The target was an iron-sulfur cluster assembly accessory protein from Cyanobacteriota.

Target sequence: MTVRLSPTAAREIERQRTVRDRPNSLVHLSVRTGGCSGLYYVMDLVDTAAEGDRICYSGNLTIAIDASSTSYLENLALDYGEDLMGGSFRFQNPQAIQHCSCGHSFKTASD

Starting nanobody (VHH), numbered sequentially along the chain: QVQLVESGGGLVQAGGSLRLSCAVSGRTFSISNVGWFRQAPGKEREFVAGINLYGGSTYVADSAKGRFTISRDNAKNSVYLQMDSLKPEDTALYYCAANNKIAVGFPPPEDEYDYWGQGTQVTVSS

The predicted pose of the binder on its target:
């Protein structure tokens, strides 16, 4: 139903909006077919939601979820972690039974 | 805008080494993934190696695993492909490519890359 951002994920997304000079952009989240596990996440900044997108809010951020992806992303929790080599988004996805080593490709039980 | 320029290609004997460079210019802070692709004559372009610039994760295709290493130098806005133990079948035009999405499956499929270099030729003689 909803996608939630941890405080660190929300802060990193706000930083990305600022760095890219897109302070009014929305976070667009979708799942596409392909990659090593058959499905992969795509997260980008967009100016407007597409028709049919599911709208969620997390703090001051608006998250638009692609209509065809909503079943893959129900109750997703998005986190962000940093180490000395850099940081990455972590997709904590109840629908995924397996992630690839990078954590950005996955498969579900119905795959 | 983002521009990518490859260098470091050339002629090398089998068993030798080359280091390819991909210099990234323009709005470099918006780039999240860089990948190397290659295309041999009469073949389709194929993924070789990739690096995620946010987390530093790397991936090397099975055909090159153990022989090729991808790395970055943030100070020079450059990504490198170190190619060791080269074989004649590694002969190809090598391209670097990049995308600017906040997150995308890794390694990204070819059609997720928005910026492409012009390529650098690698020729491995037997």
């Amino acid at each position: 139903m909803t996608v939630r951002l941890s405080p660190t994920a929300a802060r990193e997304i706000e930083r990305q909006r600022t760095v890219r000079d897109r302070p009014n952009s929305l976070v667009h989240l979708s799942v596409r077919t392909g990659g090593c596990s058959g499905l992969y996440y795509v997260m980008d900044l967009v100016d407007t939601a597409a028709e049919g997108d599911r709208i969620c809010y997390s703090g001051n951020l608006t998250i638009a979820i692609d209509a065809s992806s909503t079943s893959y992303l129900e109750n997703l929790a998005l986190d962000y972690g940093e180490d000395l080599m850099g940081g990455s988004f972590r997709f904590q996805n109840p629908q995924a039974i397996q992630h690839c080593s990078c954590g950005h490709s996955f498969k579900t039980a119905s795959d | 805008q983002v521009q990518l320029v490859e260098s470091g290609g050339g002629l090398v004997q089998a068993g030798g080494s080359l280091r390819l460079s991909c210099a990234v210019s323009g709005r470099t802070f918006s780039i999240s993934n860089v990948g190397w692709f290659r295309q041999a004559p009469g073949k389709e372009r194929e993924f070789v190696a990739g690096i995620n610039l946010y987390g530093g994760s790397t991936y090397v295709a099975d055909s090159a695993k153990g022989r090729f290493t991808i790395s970055r130098d943030n100070a020079k806005n450059s990504v490198y492909l170190q190619m060791d133990s080269l074989k004649p079948e590694d002969t190809a035009l090598y391209y670097c490519a990049a995308n600017n999405k906040i997150a995308v499956g890794f390694p990204p499929p070819e059609d997720e890359y928005d910026y492409w270099g012009q390529g650098t030729q690698v020729t491995v003689s037997s």

All structures described here, and every gain, loss or lack of change in binding, were computational estimates rather than measurements.

The first variant put N100E and E112V into CDR3 of the starting nanobody, which served as the template, the best design so far. The backbone of N100 had hydrogen-bonded to target R20. E112 had rested against target R32 and Y40, forming a salt bridge with the arginine and a hydrogen bond with the tyrosine. The predicted call on the pair was worse. E100 kept the backbone bond, but V112 only packed against Y40. Binder K101 gained a salt bridge with target D44, and binder S32 replaced S30 in bonding to R20. Losing the polar contacts at 112 was a plausible cause, although the two mutations were not separated.

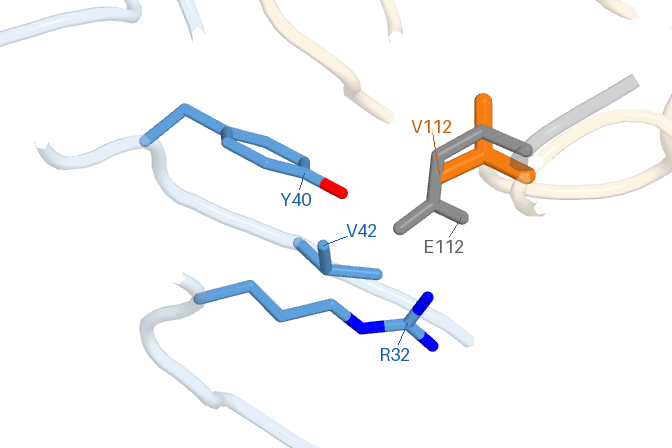
E112V beside target R32, Y40 and V42, with the old side chain in gray, the new one in orange and the target's residues in blue. Here and below, any dashes link polar atoms that lie close in one sampled model; a bond that most other predictions lack is treated as absent in the text.

P109T changed a CDR3 proline that had lain against target Y40. Carrying it, the binder formed a predicted interaction that roughly matched the template's. The threonine hydrogen-bonded to Y40, and binder Y54 picked up target E12 and Y80. Meanwhile binder S30 and V104 lost their backbone bonds to the target, and E112 stopped packing on R32. Gains and losses may have cancelled, and the template was unchanged.

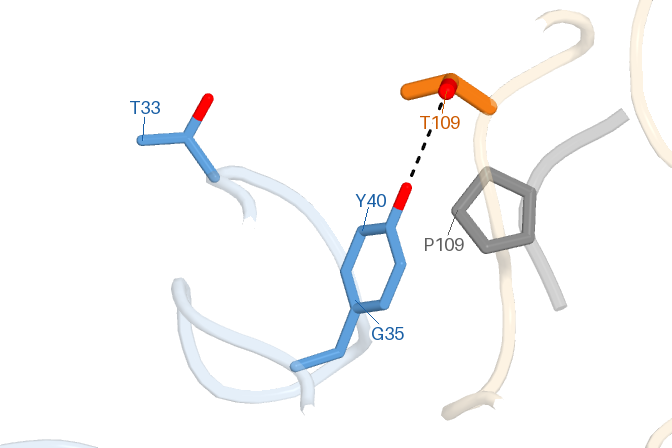
P109T with target T33, G35 and Y40.

G105I added a branched hydrophobic side chain in CDR3, where the glycine had made a backbone-to-backbone hydrogen bond with target Y41. The mutation left the nanobody an about equally good binder in the prediction. The Y41 bond disappeared, as did the one between binder G55 and target G87, but the isoleucine packed against target Y40, H104 and S105. The new packing probably made up for the lost bonds. Glycine stayed in the template.

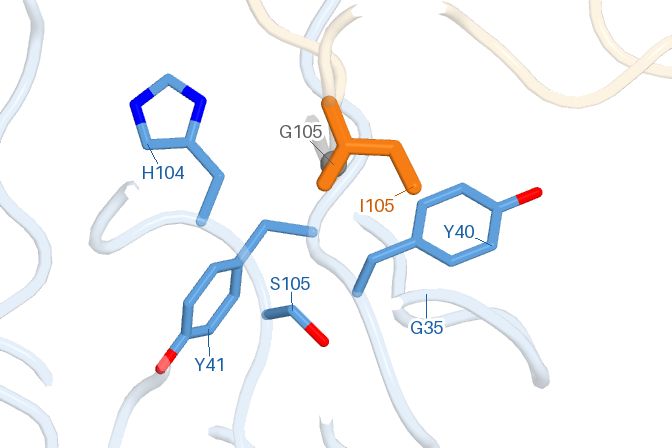
G105I among target G35, Y40, Y41, H104 and S105.

G105S replaced the same glycine, the backbone partner of target Y41, with a small polar residue. The modelled complex was likely looser than with the template. Serine also gave up the Y41 bond, and it packed only against Y40. Set beside isoleucine, this suggested that a side chain here had to cover enough of the target to repay the missing hydrogen bond.

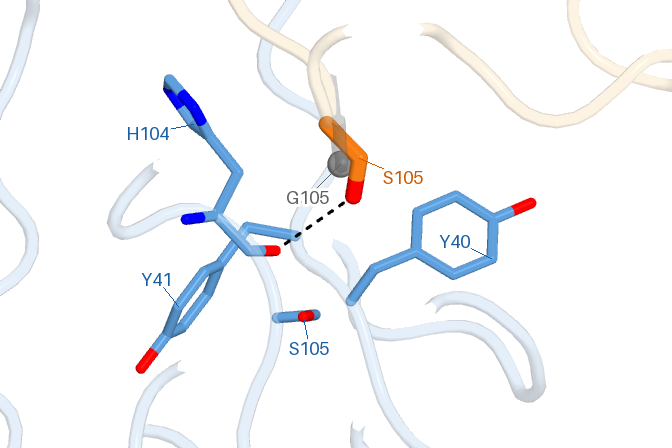
G105S near target Y40, Y41, H104 and S105.

P109H and E112F came together, replacing the proline that leaned on target Y40 and the glutamate that bound both R32 and Y40. The computed call was worse. H109 found no stable contact, and F112 packed on R32 with no charge to pair with it. Binder K101 again formed a salt bridge with target D44, and binder I102 reached target R20. Both mutated positions had let go of Y40, so either could have contributed to the decline.

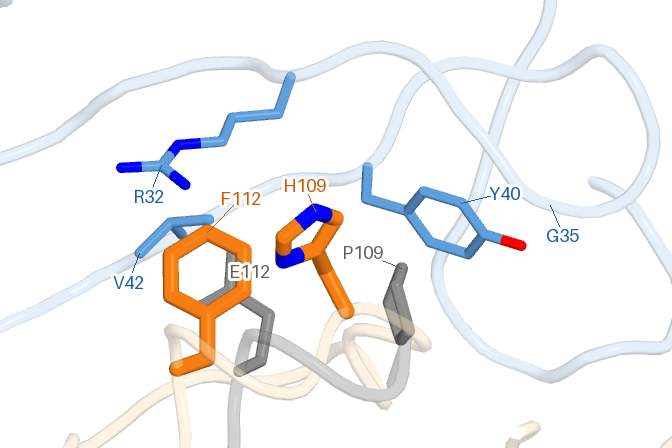
E112F and P109H with target R32, G35, Y40 and V42.

The next variant combined I102S and F106L in CDR3. I102 had packed against target Q16, M43 and L45 while its backbone paired with that of M43, and F106 had touched target C102. With both mutations, the binder's predicted interaction was far weaker than the template's. The complex could not be modelled reliably, so no new contacts could be read. Serine would have removed most of the nonpolar surface facing M43 and L45, a reasonable suspect, but F106L could not be ruled out.

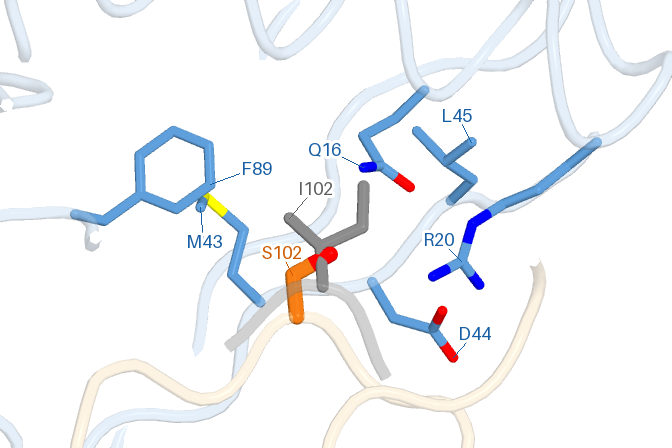
I102S, laid onto the template's pose, with target Q16, R20, M43, D44, L45 and F89.

E112S, on its own, shortened the glutamate that held target R32 and Y40 and removed its charge. It left the nanobody a weaker predicted binder. The serine only grazed those residues, and binder G105 lost its bond to target Y41. New links from binder S32 to target R20 and from binder K101 to target D44 did not make up the difference. This single change gave the cleanest evidence that the glutamate mattered, probably because it had both the reach and the charge to engage the arginine and the tyrosine hydroxyl.

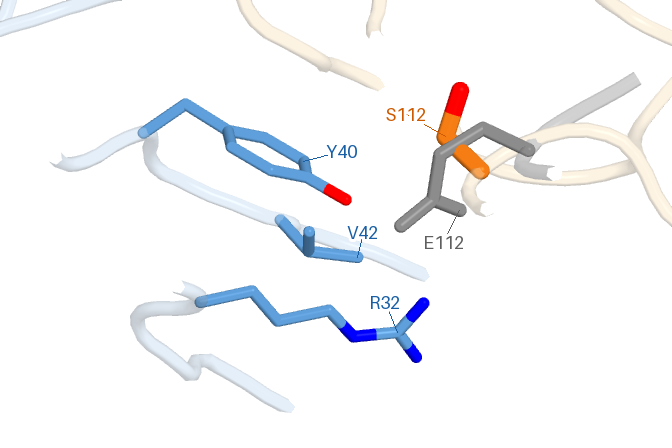
E112S opposite target R32, Y40 and V42.

I102M exchanged the isoleucine nestled against target Q16, M43 and L45 for a more flexible hydrophobic residue. The resulting complex was predicted to be about as tight as the template's. Methionine preserved that packing and the backbone pairing with M43, and it also touched target D44, while binder S30 lost its bond to R20. The site seemed to accept more than one shape of sizeable nonpolar side chain. Isoleucine was retained.

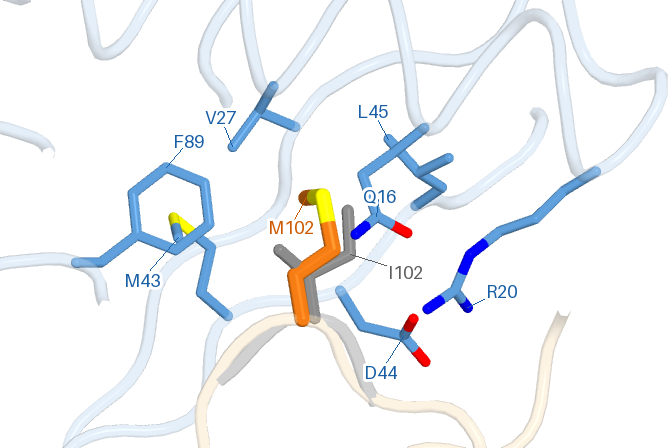
I102M surrounded by target Q16, R20, V27, M43, D44, L45 and F89.

N33L in CDR1 was paired with E112I. N33 had no lasting contact with the target, whereas E112 had its salt bridge to R32 and hydrogen bond to Y40. The call, as predicted, was worse. L33 also stayed off the target, and I112 packed on target R32 and V42. Binder K101 paired with target D44, and the backbone of binder F106 bonded to target C36 and S105. An indirect effect of N33L remained possible, but the result fitted the other variants at 112, in which packing never appeared to replace the glutamate's polar contacts.

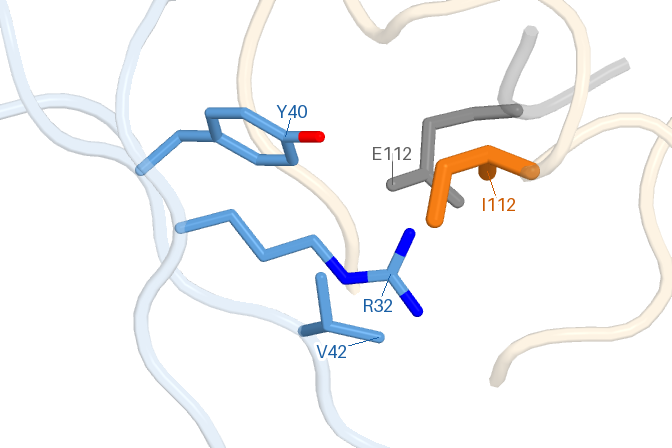
E112I against target R32, Y40 and V42.

Y54N in CDR2 came with V104P in CDR3. Y54 had packed on target Q16, hydrogen-bonded to Q16 and R20, and paired its backbone with G87. Binder V104 had packed on target Y40 and made a backbone hydrogen bond to target H104. Carrying these mutations, the binder was computed to interact far more weakly than the template, and its position on the target became uncertain. Asparagine lacks tyrosine's ring and reach, while proline restricts the backbone and has no amide hydrogen to donate. Either could have disrupted the fit.

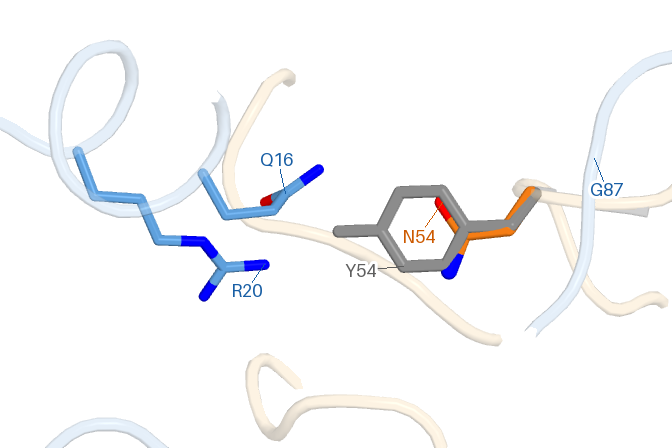
Y54N, superimposed on the template's pose, with target Q16, R20 and G87.

N100Y and G105P changed two CDR3 residues that had bound through their backbones, N100 to target R20 and G105 to target Y41. Together they left the nanobody a stronger predicted binder, and this variant became the template. Y100 kept the R20 bond and added packing on target D44, while P105 traded the Y41 bond for packing on target Y40 and H104. Binder S32 gained a bond to R20, though the Y54–Q16 packing, the G55–G87 bond and the V104–Y40 packing between binder and target were lost. Like isoleucine before it, proline covered more of the target than serine had, and it may also have stiffened the loop. Neither mutation was tried alone, so the credit belonged to the pair.

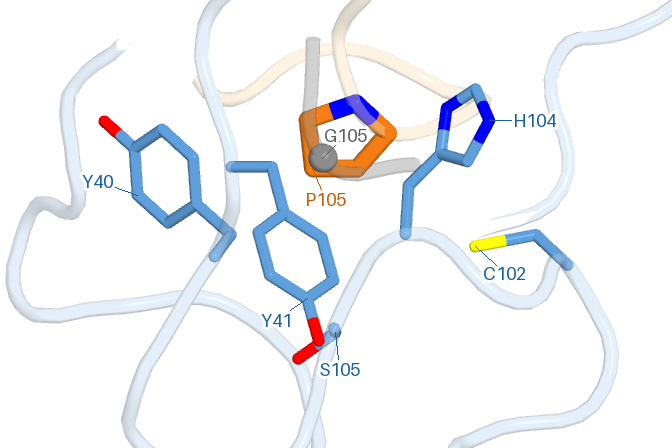
G105P with target Y40, Y41, C102, H104 and S105.

I31Y in CDR1 and D111E in CDR3 were added to that template, at positions where neither old residue had consistently met the target. The modelled complex was likely tighter, and both mutations were carried forward. Y31 packed against target V19 and R20, while E111 still made no stable contact. Binder F29 lost its packing on those same residues, and S30 lost its bond to R20. CDR1 appeared to have shifted its hold to position 31, though an indirect contribution from D111E could not be excluded.

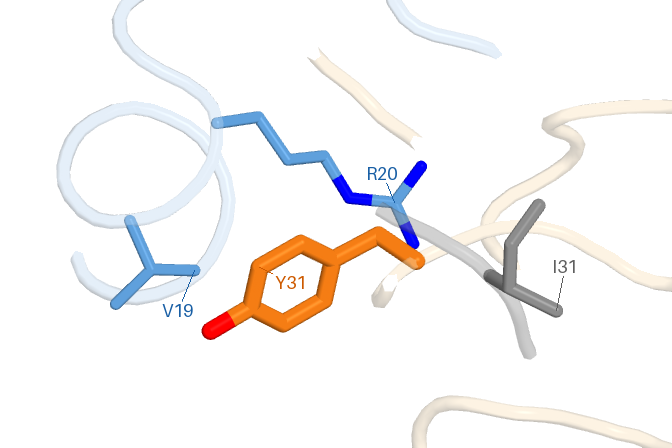
I31Y beside target V19 and R20.

Y31T then replaced the new tyrosine, which lay against target V19 and R20, with a much smaller residue. The predicted call was better, and the variant became the template. T31 gave up V19 but still packed on R20 and added a backbone hydrogen bond to it. Aromatic bulk was evidently unnecessary here, and the compact side chain may have let the main chain approach the arginine.

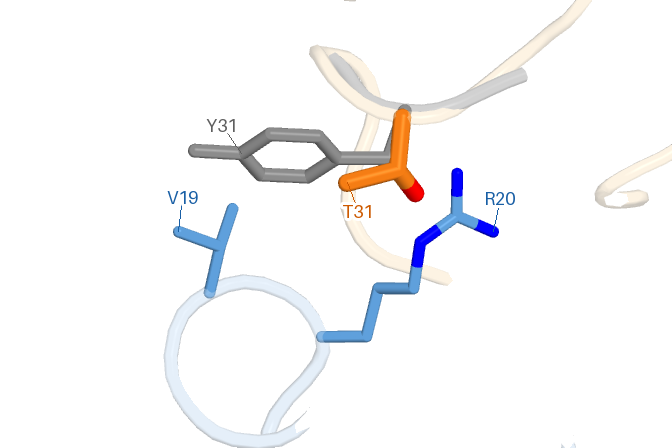
Y31T next to target V19 and R20.

I102K introduced a positive charge where the template's isoleucine packed against target Q16, R20, M43 and L45 and shared a backbone bond with M43. With lysine there, the predicted interaction was far weaker than the template's, and no trustworthy bound arrangement emerged. Since methionine had been tolerated, length alone was an unlikely explanation. More probably, the charge was costly to bury against M43 and L45, close to the positive R20.

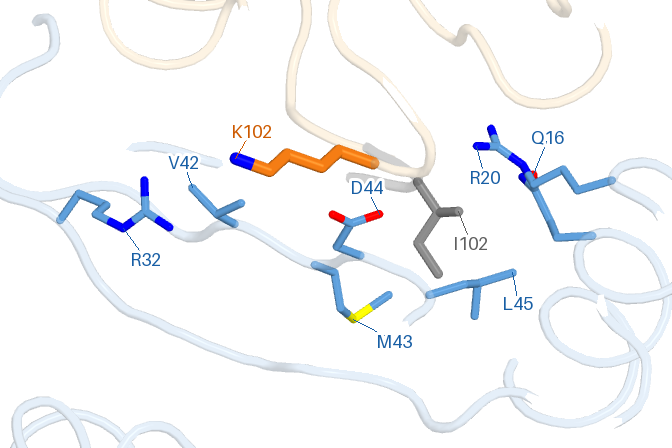
I102K, placed on the template's pose, with target Q16, R20, R32, V42, M43, D44 and L45.

T28K lengthened a CDR1 residue that had only brushed target V19 and R20. It left the nanobody about as good a binder as the template in the prediction, and was not kept. The lysine hydrogen-bonded to the backbone of V19. Such a bond at the rim of the interface probably offered little over a bond to water.

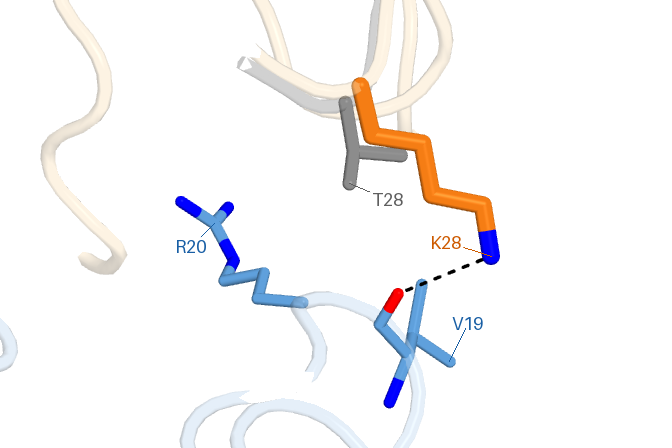
T28K near target V19 and R20.

A103V enlarged a CDR3 alanine that had packed on target M43 and F91 and paired its backbone with M43. The computed complex was likely no different in strength from the template's. Valine kept those contacts and also reached target F89 and H104, but binder V104 and P105 both lost their contacts with H104. The extra bulk seemed to gain packing at its neighbours' expense, and alanine stayed.

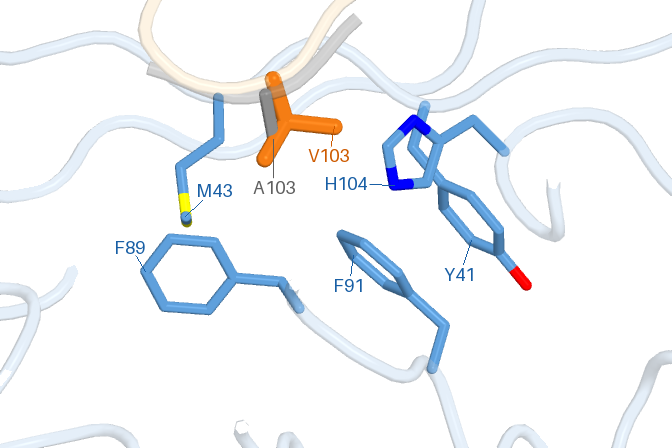
A103V among target Y41, M43, F89, F91 and H104.

P109R put a long, positive side chain in place of the proline resting on target Y40. The modelled call was worse. Arginine packed on target G34 and Y40, and binder T28 gained a bond to the backbone of target V19. Binder Y54 gained packing on target E12 and Y80 but lost its bond to R15 and its packing on Q16, while binder I102 lost contact with R20. The contacts gave no clear single cause, although the tolerance of threonine suggested that a compact residue suited this position.

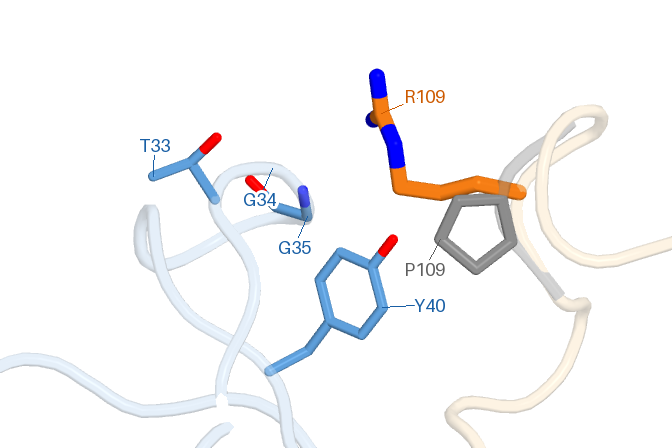
P109R with target T33, G34, G35 and Y40.

The best design overall was the template that emerged from Y31T. It differed from the start by I31T, N100Y, G105P and D111E, and was predicted to bind far better, with a confidently modelled interface.

Final sequence: QVQLVESGGGLVQAGGSLRLSCAVSGRTFSTSNVGWFRQAPGKEREFVAGINLYGGSTYVADSAKGRFTISRDNAKNSVYLQMDSLKPEDTALYYCAANYKIAVPFPPPEEEYDYWGQGTQVTVSS

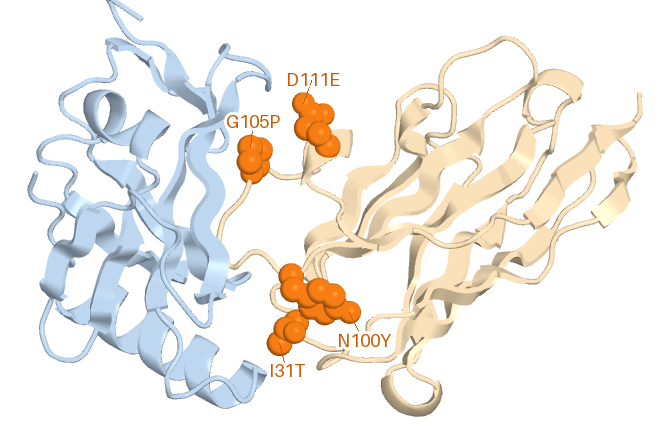
The whole final complex, with the target in pale blue, the binder in pale orange and the side chains that differ from the start as orange spheres.

Taken together, the predictions favored a binder whose CDR3 lay along the target strand from Y40 to L45, with the backbones of binder residues 102 and 103 bonded to M43. Position 102 called for a sizeable nonpolar side chain, isoleucine or methionine, and 103 for a small one, alanine or valine, facing target M43 and F91. Glutamate was favored at 112, where it bound target R32 and Y40. Proline at 105 packed on target Y40 and H104 and was favored in combination with tyrosine at 100, while 109 accepted proline or threonine beside Y40. On the target's helix, the predictions favored threonine at binder position 31, its backbone bonded to R20. Binder Y54 stayed against target E12, R15 and Q16, although its contribution was never isolated.

The predictions argued against lysine at 102, serine at 105, arginine at 109 and removal of the glutamate at 112. They also argued strongly against I102S with F106L and Y54N with V104P, as pairs. Extra contacts at 28 and 103 brought no predicted gain, and binder R27 remained near the like-charged target R20 and R22, a possible repulsion that no variant tested.